# Shaping a nanobody against CinA

The target is damage-inducible protein CinA from Alphaproteobacteria, possibly a single domain of it.

Target sequence: MNFDKKTYTLASDIIKISSRIGHRIIVAESCTGGLISAALTEVSGAGKVIEGGFFVYSNEMKFKQLGISEDLYMEYGSVSKEMAYQMAHGALENSNANIALGVTGIAGPTGGTPEKPVGLVHICALQKNGDKFEMKYIFRGEDRSGIRMKTVGEALTILKQIIDKNQYA

Starting nanobody: QVQLQESGGGLVQAGGSLRLSCAASGSVFSLYRLTWYRQAPGKQREWVATMLLANYELYASSVEGRFTLSRDNAKNTVYLQMNSLKPEDTAVYYCNLSRRGKQYWGQGTQVTVSS

Co-folded model of the target and the binder:
């Protein structure tokens, strides 16, 4: 797996800093297919930091593995800030991690609507103390692989910002 | 094991207000999904509102703007403030605590809204 230098540098910093402060990270992925987890585990020493991950591609897997509410799925859909939050929350409740990411989106080329276009991605980072960070992206002009790799980059950027803040707290 | 106790139900005229309480026992309250459901006689149980970690609150469209969740961490209690009540809100209200596929239910509290 060849991640670009920026992605590897972010992952390396995340692993180094989180290892030093004793924080563990878990990732719940849908549209990225495990690429965020792969980027983080590319770094030597990741085993001290990475709690694990959930690849919850089908809605049934989101319900089964993360305990996500079917009622909330029916209300907000599988690509929404609410789903990203629930994915992060479920990952925390089913692990010993200090920080969870929840990532859901429409990588295309199909599956978009005018309201939820191809390239729409929601990311939620949630900490055990309840602190959260939520971002919405629309990655225009990208093919399926481009949307997925841009999502990896943004997810790692968010993690880096969180652990930077945590190390000085 | 987690035990839940609802309270605060009653009879109220349309346009009125009630505050429901769901008190939970247990030390891991902060990671639980706490959901209010309601069920009128002869109808299916209906999702009303969910409180997630850090007071993340979600509402069914039928109650959004009228119902508000809040919590008191010292008492391990979540509240459902119900304003502008309508006869259609008449139901038994249940709180549900969910974690890792396990669910805990309270006994329910009756809300009756007269026209």
């Amino acid at each position: 797996m060849n991640f670009d230098k920026k992605t590897y540098t972010l992952a390396s910093d995340i692993i180094k800093i989180s290892s030093r402060i004793g924080h563990r990270i878990i990732v719940a992925e849908s549209c990225t297919g495990g690429l965020i987890s792969a980027a983080l585990t590319e770094v030597s020493g990741a085993g001290k930091v990475i709690e694990g991950g959930f690849f919850v591609y089908s809605n049934e897997m989101k319900f089964k593995q993360l305990g996500i509410s079917e009622d909330l799925y029916m209300e907000y859909g599988s690509v929404s800030k609410e789903m990203a939050y629930q994915m992060a929350h479920g990952a925390l409740e089913n692990s010993n991690a200090n920080i969870a990411l929840g990532v859901t989106g429409i990588a295309g080329p199909t599956g978009g609507t005018p309201e939820k276009p191809v390239g729409l991605v929601h990311i939620c980072a949630l900490q055990k103390n309840g602190d959260k960070f939520e971002m919405k992206y629309i990655f225009r002009g990208e093919d399926r692989s481009g949307i997925r790799m841009k999502t990896v980059g943004e997810a790692l950027t968010i993690l880096k910002q969180i652990i930077d803040k945590n190390q000085y707290a | 094991q987690v035990q839940l106790q609802e309270s605060g139900g009653g009879l109220v005229q349309a346009g009125g207000s009630l505050r429901l309480s769901c008190a939970a026992s247990g030390s891991v309250f902060s990671l639980y999904r706490l959901t209010w459901y309601r069920q009128a006689p002869g109808k299916q149980r209906e999702w009303v509102a969910t409180m997630l970690l850090a007071n993340y609150e979600l509402y069914a469209s039928s109650v959004e703007g009228r119902f508000t969740l809040s919590r008191d961490n010292a008492k391990n209690t979540v509240y459902l403030q119900m304003n502008s009540l309508k006869p259609e809100d008449t139901a038994v209200y249940y709180c549900n605590l969910s974690r890792r596929g396990k669910q805990y239910w309270g006994q329910g509290t009756q809300v009756t809204v007269s026209s």

Numbering runs sequentially along each chain, without an antibody scheme. Nothing here is measured in a lab: the structures are computed predictions, and so is the verdict on each substitution.

The site is largely helical. The nanobody's CDR2 lies across target L72, Y76, Y85 and H89, while CDR1 and CDR3 meet target E93. Framework residues Y37 and W47 sit by target D71. Each round modifies the incumbent, the best design so far, and substituted positions are always the binder's.

## Round 1: G101→L

This CDR3 substitution scores level with the incumbent and is not kept. Glycine has no stable contact, whereas leucine rests against target K64. Elsewhere, binder R100 loses a backbone hydrogen bond to target E93, which may offset the gain.

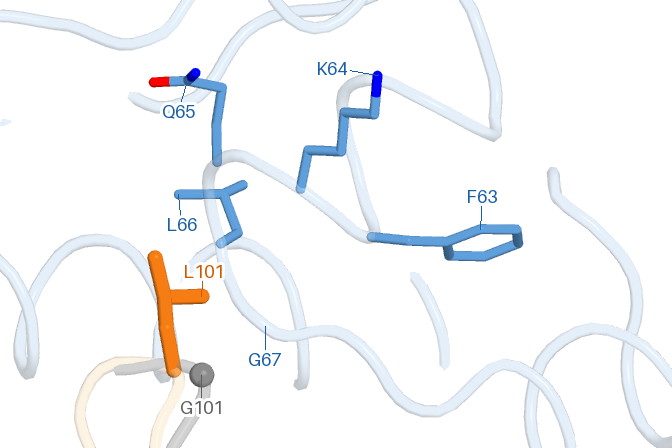
G101→L near target K64 and Q65, with the old side chain gray, the new one orange and target residues blue. Dashes in these pictures mark polar contacts in a single prediction; only those that persist from model to model count as bonds in the text.

## Round 2: R33→K/L53→V

The pair scores far below the incumbent, and no reliable binding mode is predicted. In CDR1, R33 forms a salt bridge with target E93 and hydrogen-bonds to the backbone of L66 and G67. In CDR2, L53 lies against target H89, L126 and G130. Both replacements keep the chemical class but shorten the reach, and either could be responsible.

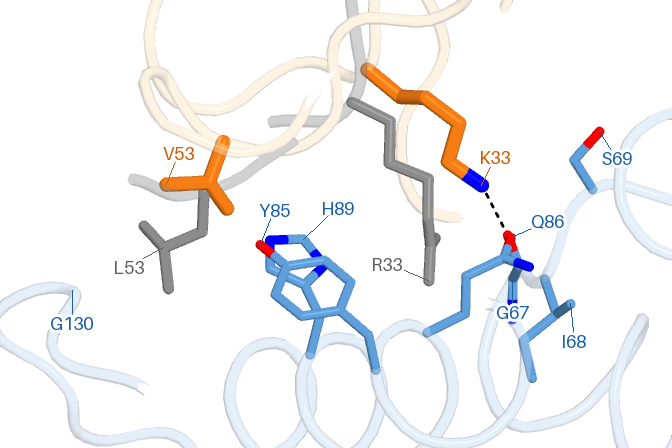
R33→K/L53→V with target G67, Y85, H89 and G130.

## Round 3: S98→Q

Glutamine at this CDR3 position scores above the incumbent and is carried forward. Serine has no lasting contact, but the longer amide hydrogen-bonds to the backbone of target G67, so reach probably matters. Binder R33 also gains a hydrogen bond to target Q86.

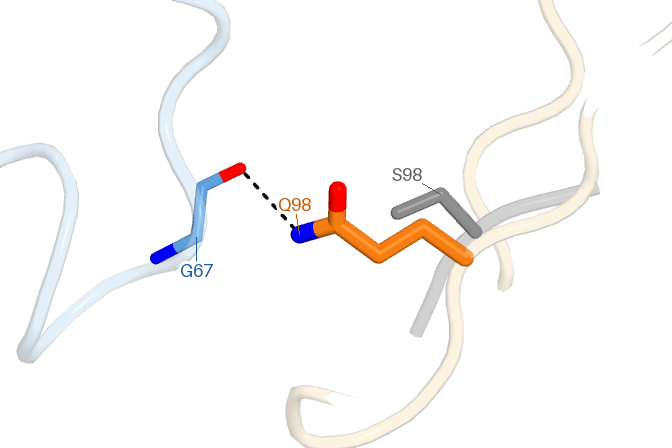
S98→Q beside target G67.

## Round 4: L58→H

Histidine scores far below the incumbent, leaving the model unable to place the nanobody with confidence. L58, in CDR2, nestles against target L72, Y76 and E82. A polar ring is probably a poor match for the nonpolar surface offered by L72 and Y76.

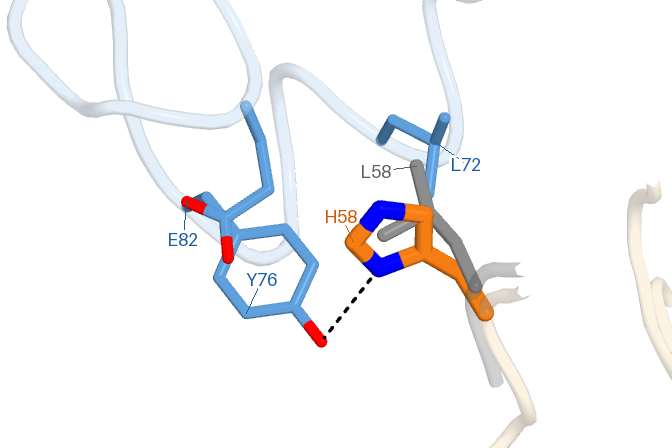
L58→H among target L72, Y76 and E82.

## Round 5: L52→I/L53→I

Together these CDR2 substitutions score below the incumbent. Position 52 still meets target Y85 and H89. Position 53 now leans on H89, giving up its backbone hydrogen bond to Y85 and its contact with L126 and G130. Isoleucine branches closer to the backbone and may distort the loop, though neither change is tested separately.

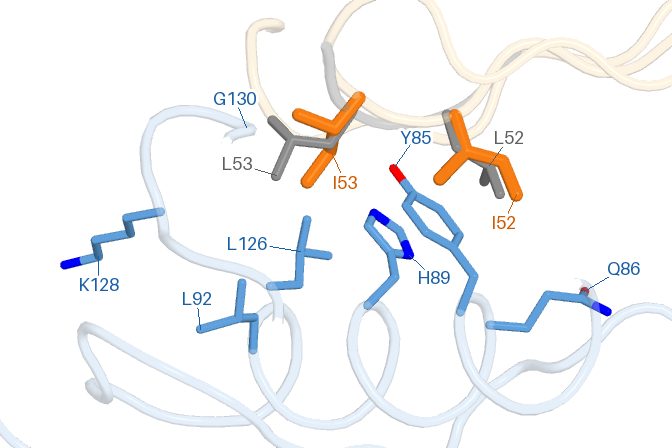
L52→I/L53→I near target Y85, H89, L126 and G130.

## Round 6: Y32→N

With asparagine in CDR1, the design scores below the incumbent. Tyrosine only grazes target H89, whereas N32 makes a backbone hydrogen bond to it. Binder R33 loses its bond to target Q86, but the contacts do not clearly explain the decline.

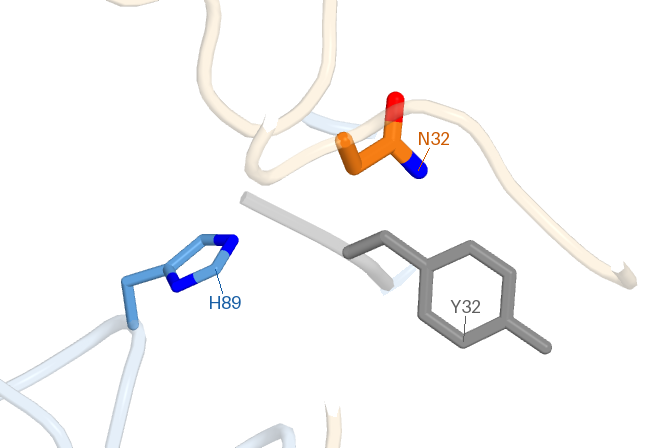
Y32→N beside target H89.

## Round 7: L31→K

This CDR1 variant scores far below the incumbent and yields no dependable complex. L31 rests on target E93, so a positive charge might seem complementary. The result suggests that the position instead needs nonpolar contact, which the neighbouring target L92 could supply.

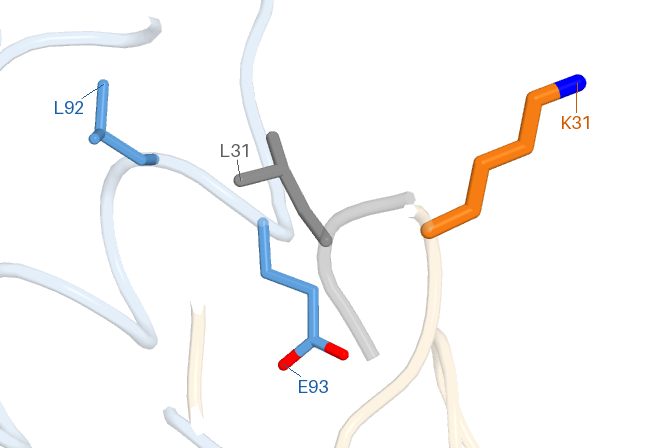
L31→K near target L92 and E93.

## Round 8: L53→P

Proline scores far below the incumbent, with no convincing docked arrangement. L53 hydrogen-bonds through its backbone to target Y85 and lies against L126 and G130. Proline lacks a backbone NH, restricts the loop and has less reach, any of which could undo these interactions.

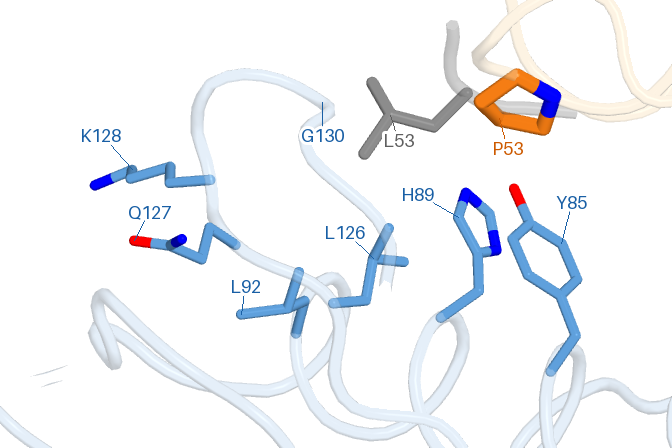
L53→P with target Y85, L126 and G130.

## Round 9: A54→P

One position further along CDR2, proline scores below the incumbent. Alanine's contact with target G130 disappears, as do binder L52's contact with target H89 and binder R33's bond to target Q86. A stiffer turn may hold the loop in a less suitable shape.

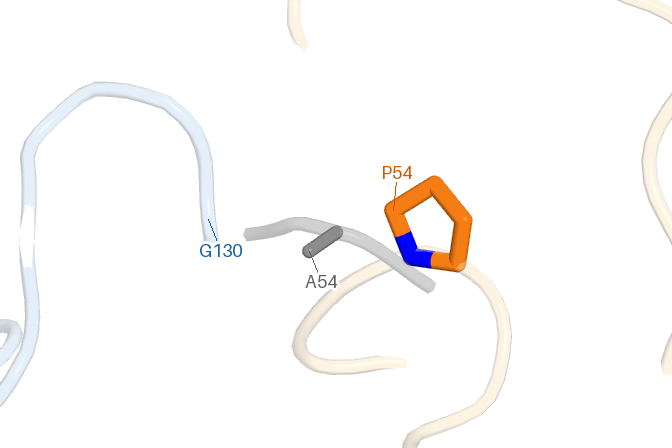
A54→P beside target G130.

## Round 10: R33→T/G101→L

This combination scores far above the incumbent, and both substitutions are kept. Arginine's salt bridge to target E93 and its hydrogen bonds vanish, while threonine merely brushes H89 and E93. L101 skims target K64 through G67 and N94, and binder L31 gains contact with target H89.

Since G101→L alone makes no difference in round 1, before Q98 is present, the gain probably depends on threonine, alone or with its new neighbours. Removing a bulky side chain may let the surfaces settle together, although the contacts leave the size of the gain unexplained.

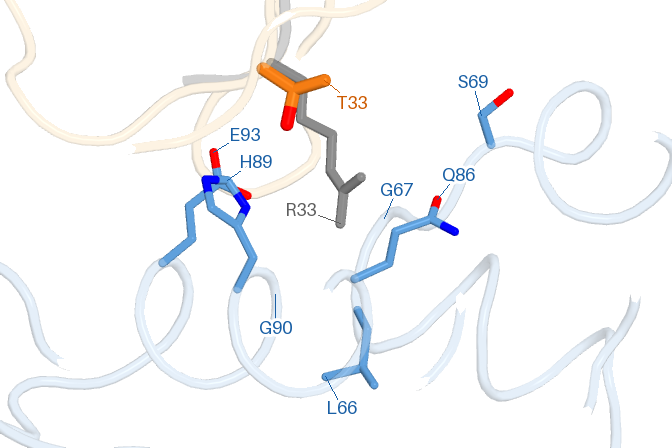
R33→T near target G67, Q86, H89 and E93.

## Round 11: L31→V

Valine scores above the incumbent and is retained. It meets the same target residues as leucine: H89, L92 and E93. Nearby, binder Y32 gains a backbone hydrogen bond to target H89, and binder T33 bonds to target E93. A smaller side chain that stays nonpolar, unlike lysine, seems to seat CDR1 more closely.

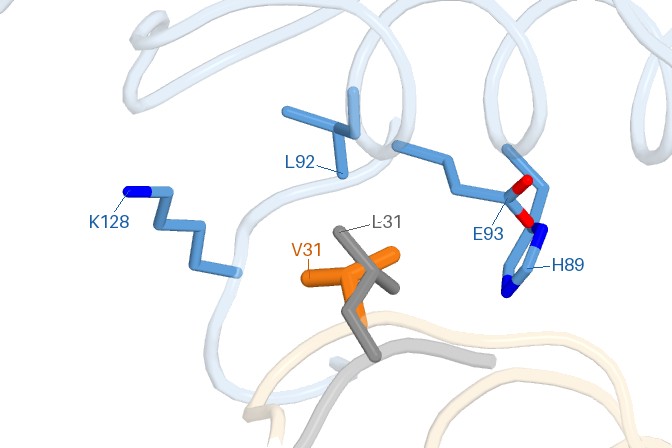
V31 replacing L31 beside target H89, L92 and E93.

## Round 12: Y56→D

Aspartate in CDR2 scores far below the incumbent, and the predicted placement becomes uncertain. Y56 lies against target Y85 and K132. Although aspartate could pair with the lysine, it removes the aromatic surface and brings negative charge near target E82 and E134, both plausible costs.

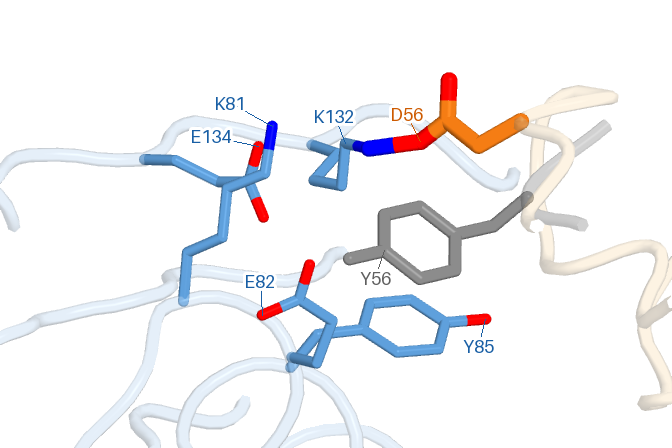
Y56→D among target E82, Y85, K132 and E134.

## Round 13: T50→W

The tryptophan variant scores far below the incumbent, and no trustworthy complex emerges. T50, at the base of CDR2, touches target L72. There is probably too little room here for a large double ring, however well it suits leucine chemically.

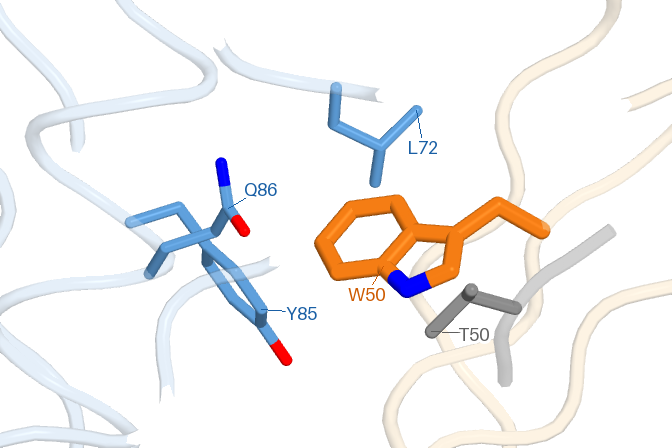
T50→W near target L72, Y85 and Q86.

## Round 14: A54→G

Glycine scores above the incumbent and takes its place. Alanine by now only grazes target G130, and glycine lightly touches Y85, G130 and K132. Binder T33 gains a hydrogen bond to target H89 and binder L52 reaches target Q86, although binder V31 and Y56 lose contact with target H89 and K132, respectively. Read alongside proline, this suggests that the turn benefits from backbone freedom.

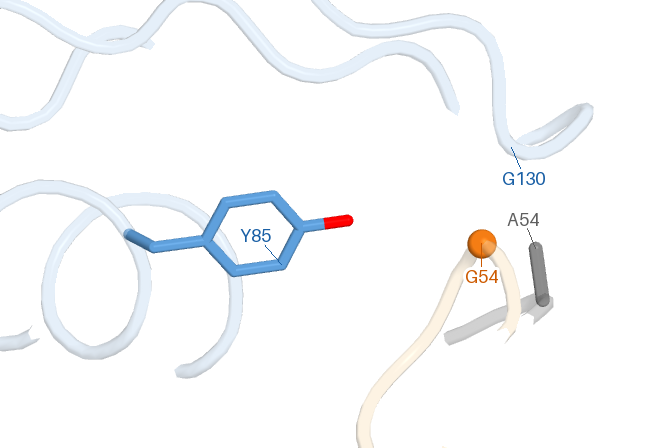
A54→G near target Y85 and G130.

## Round 15: T33→I/L52→I

The two isoleucines score far below the incumbent. I33 rests on target H89 but lacks the hydroxyl for threonine's hydrogen bonds to H89 and E93. I52 keeps target Y85 and H89 but loses Q86, and the backbone bonds from binder Y32 and L53 disappear. The missing hydroxyl is a plausible cause, but L52→I also features in round 5's decline.

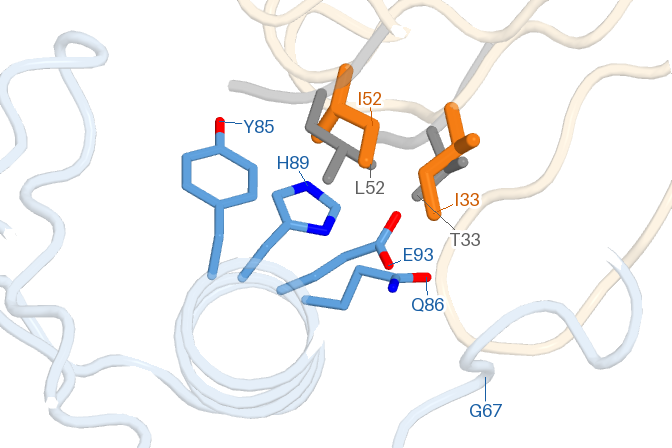
T33→I/L52→I with target Y85, Q86, H89 and E93.

## Round 16: L101→D

Aspartate in CDR3 scores far below the incumbent. Leucine lightly touches target K64 through G67, E93 and N94, whereas aspartate holds no stable contact. Binder V31 also loses target L92 and E93, and binder Y32 its bond to target H89. Since glycine is tolerated earlier, negative charge near target E93 is a likelier culprit than the lost leucine contacts.

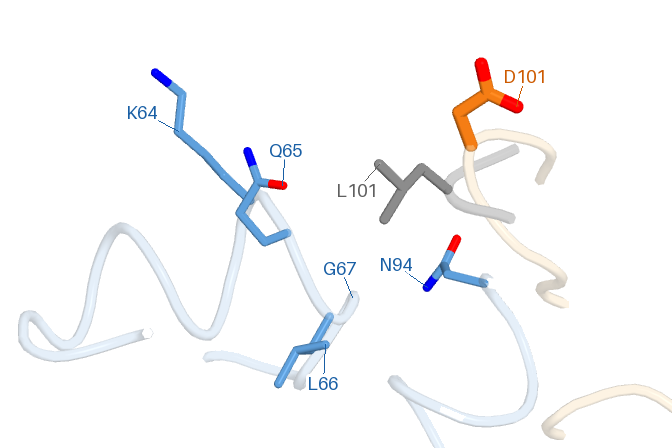
L101→D near target K64, Q65, G67 and N94.

## What this target favors

The best design comes from round 14 and carries L31→V/R33→T/A54→G/S98→Q/G101→L. It scores far above the starting nanobody, with a confidently predicted interface.

Final nanobody: QVQLQESGGGLVQAGGSLRLSCAASGSVFSVYTLTWYRQAPGKQREWVATMLLGNYELYASSVEGRFTLSRDNAKNTVYLQMNSLKPEDTAVYYCNLQRRLKQYWGQGTQVTVSS

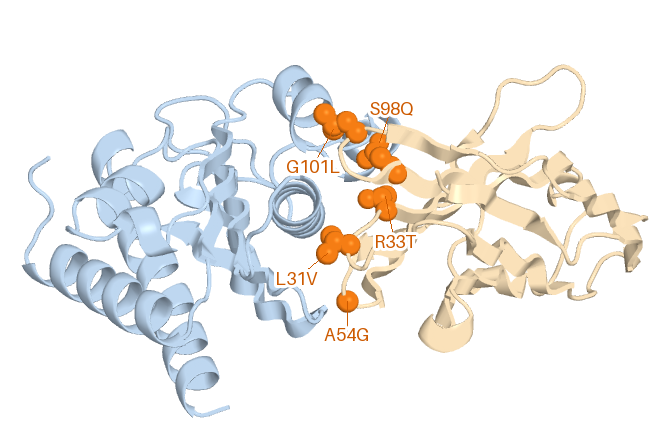
The final complex, with the target pale blue, the binder pale orange and the substituted side chains as orange spheres.

The predictions favor a largely nonpolar CDR2. Binder L58, T50 and framework W47 cover target L72, while L52 and Y56 lie against target Y85. Binder L53 reaches target L126, K128 and G130, with its backbone bonding to Y85 and H89. Leucine at 52, 53 and 58, an aromatic ring at 56, a small residue at 50 and flexible glycine at 54 are the preferred choices.

Around target H89 and E93, the predictions favor compact nonpolar V31, tyrosine at 32 and a small hydrogen-bonding T33. In CDR3, Q98 reaches the backbone of target G67, and R100, never varied, bonds to target E93, S95 and N96. Position 101 appears to suit an uncharged residue.

The predictions disfavor lysine at 31, aspartate at 56 or 101, histidine at 58, bulk at 50 and proline at 53 or 54. Isoleucine at 33, 52 or 53 and valine at 53 are suspect, though tested only in pairs. Overall, how well the loops fit seems to matter more than any single salt bridge or added hydrogen bond.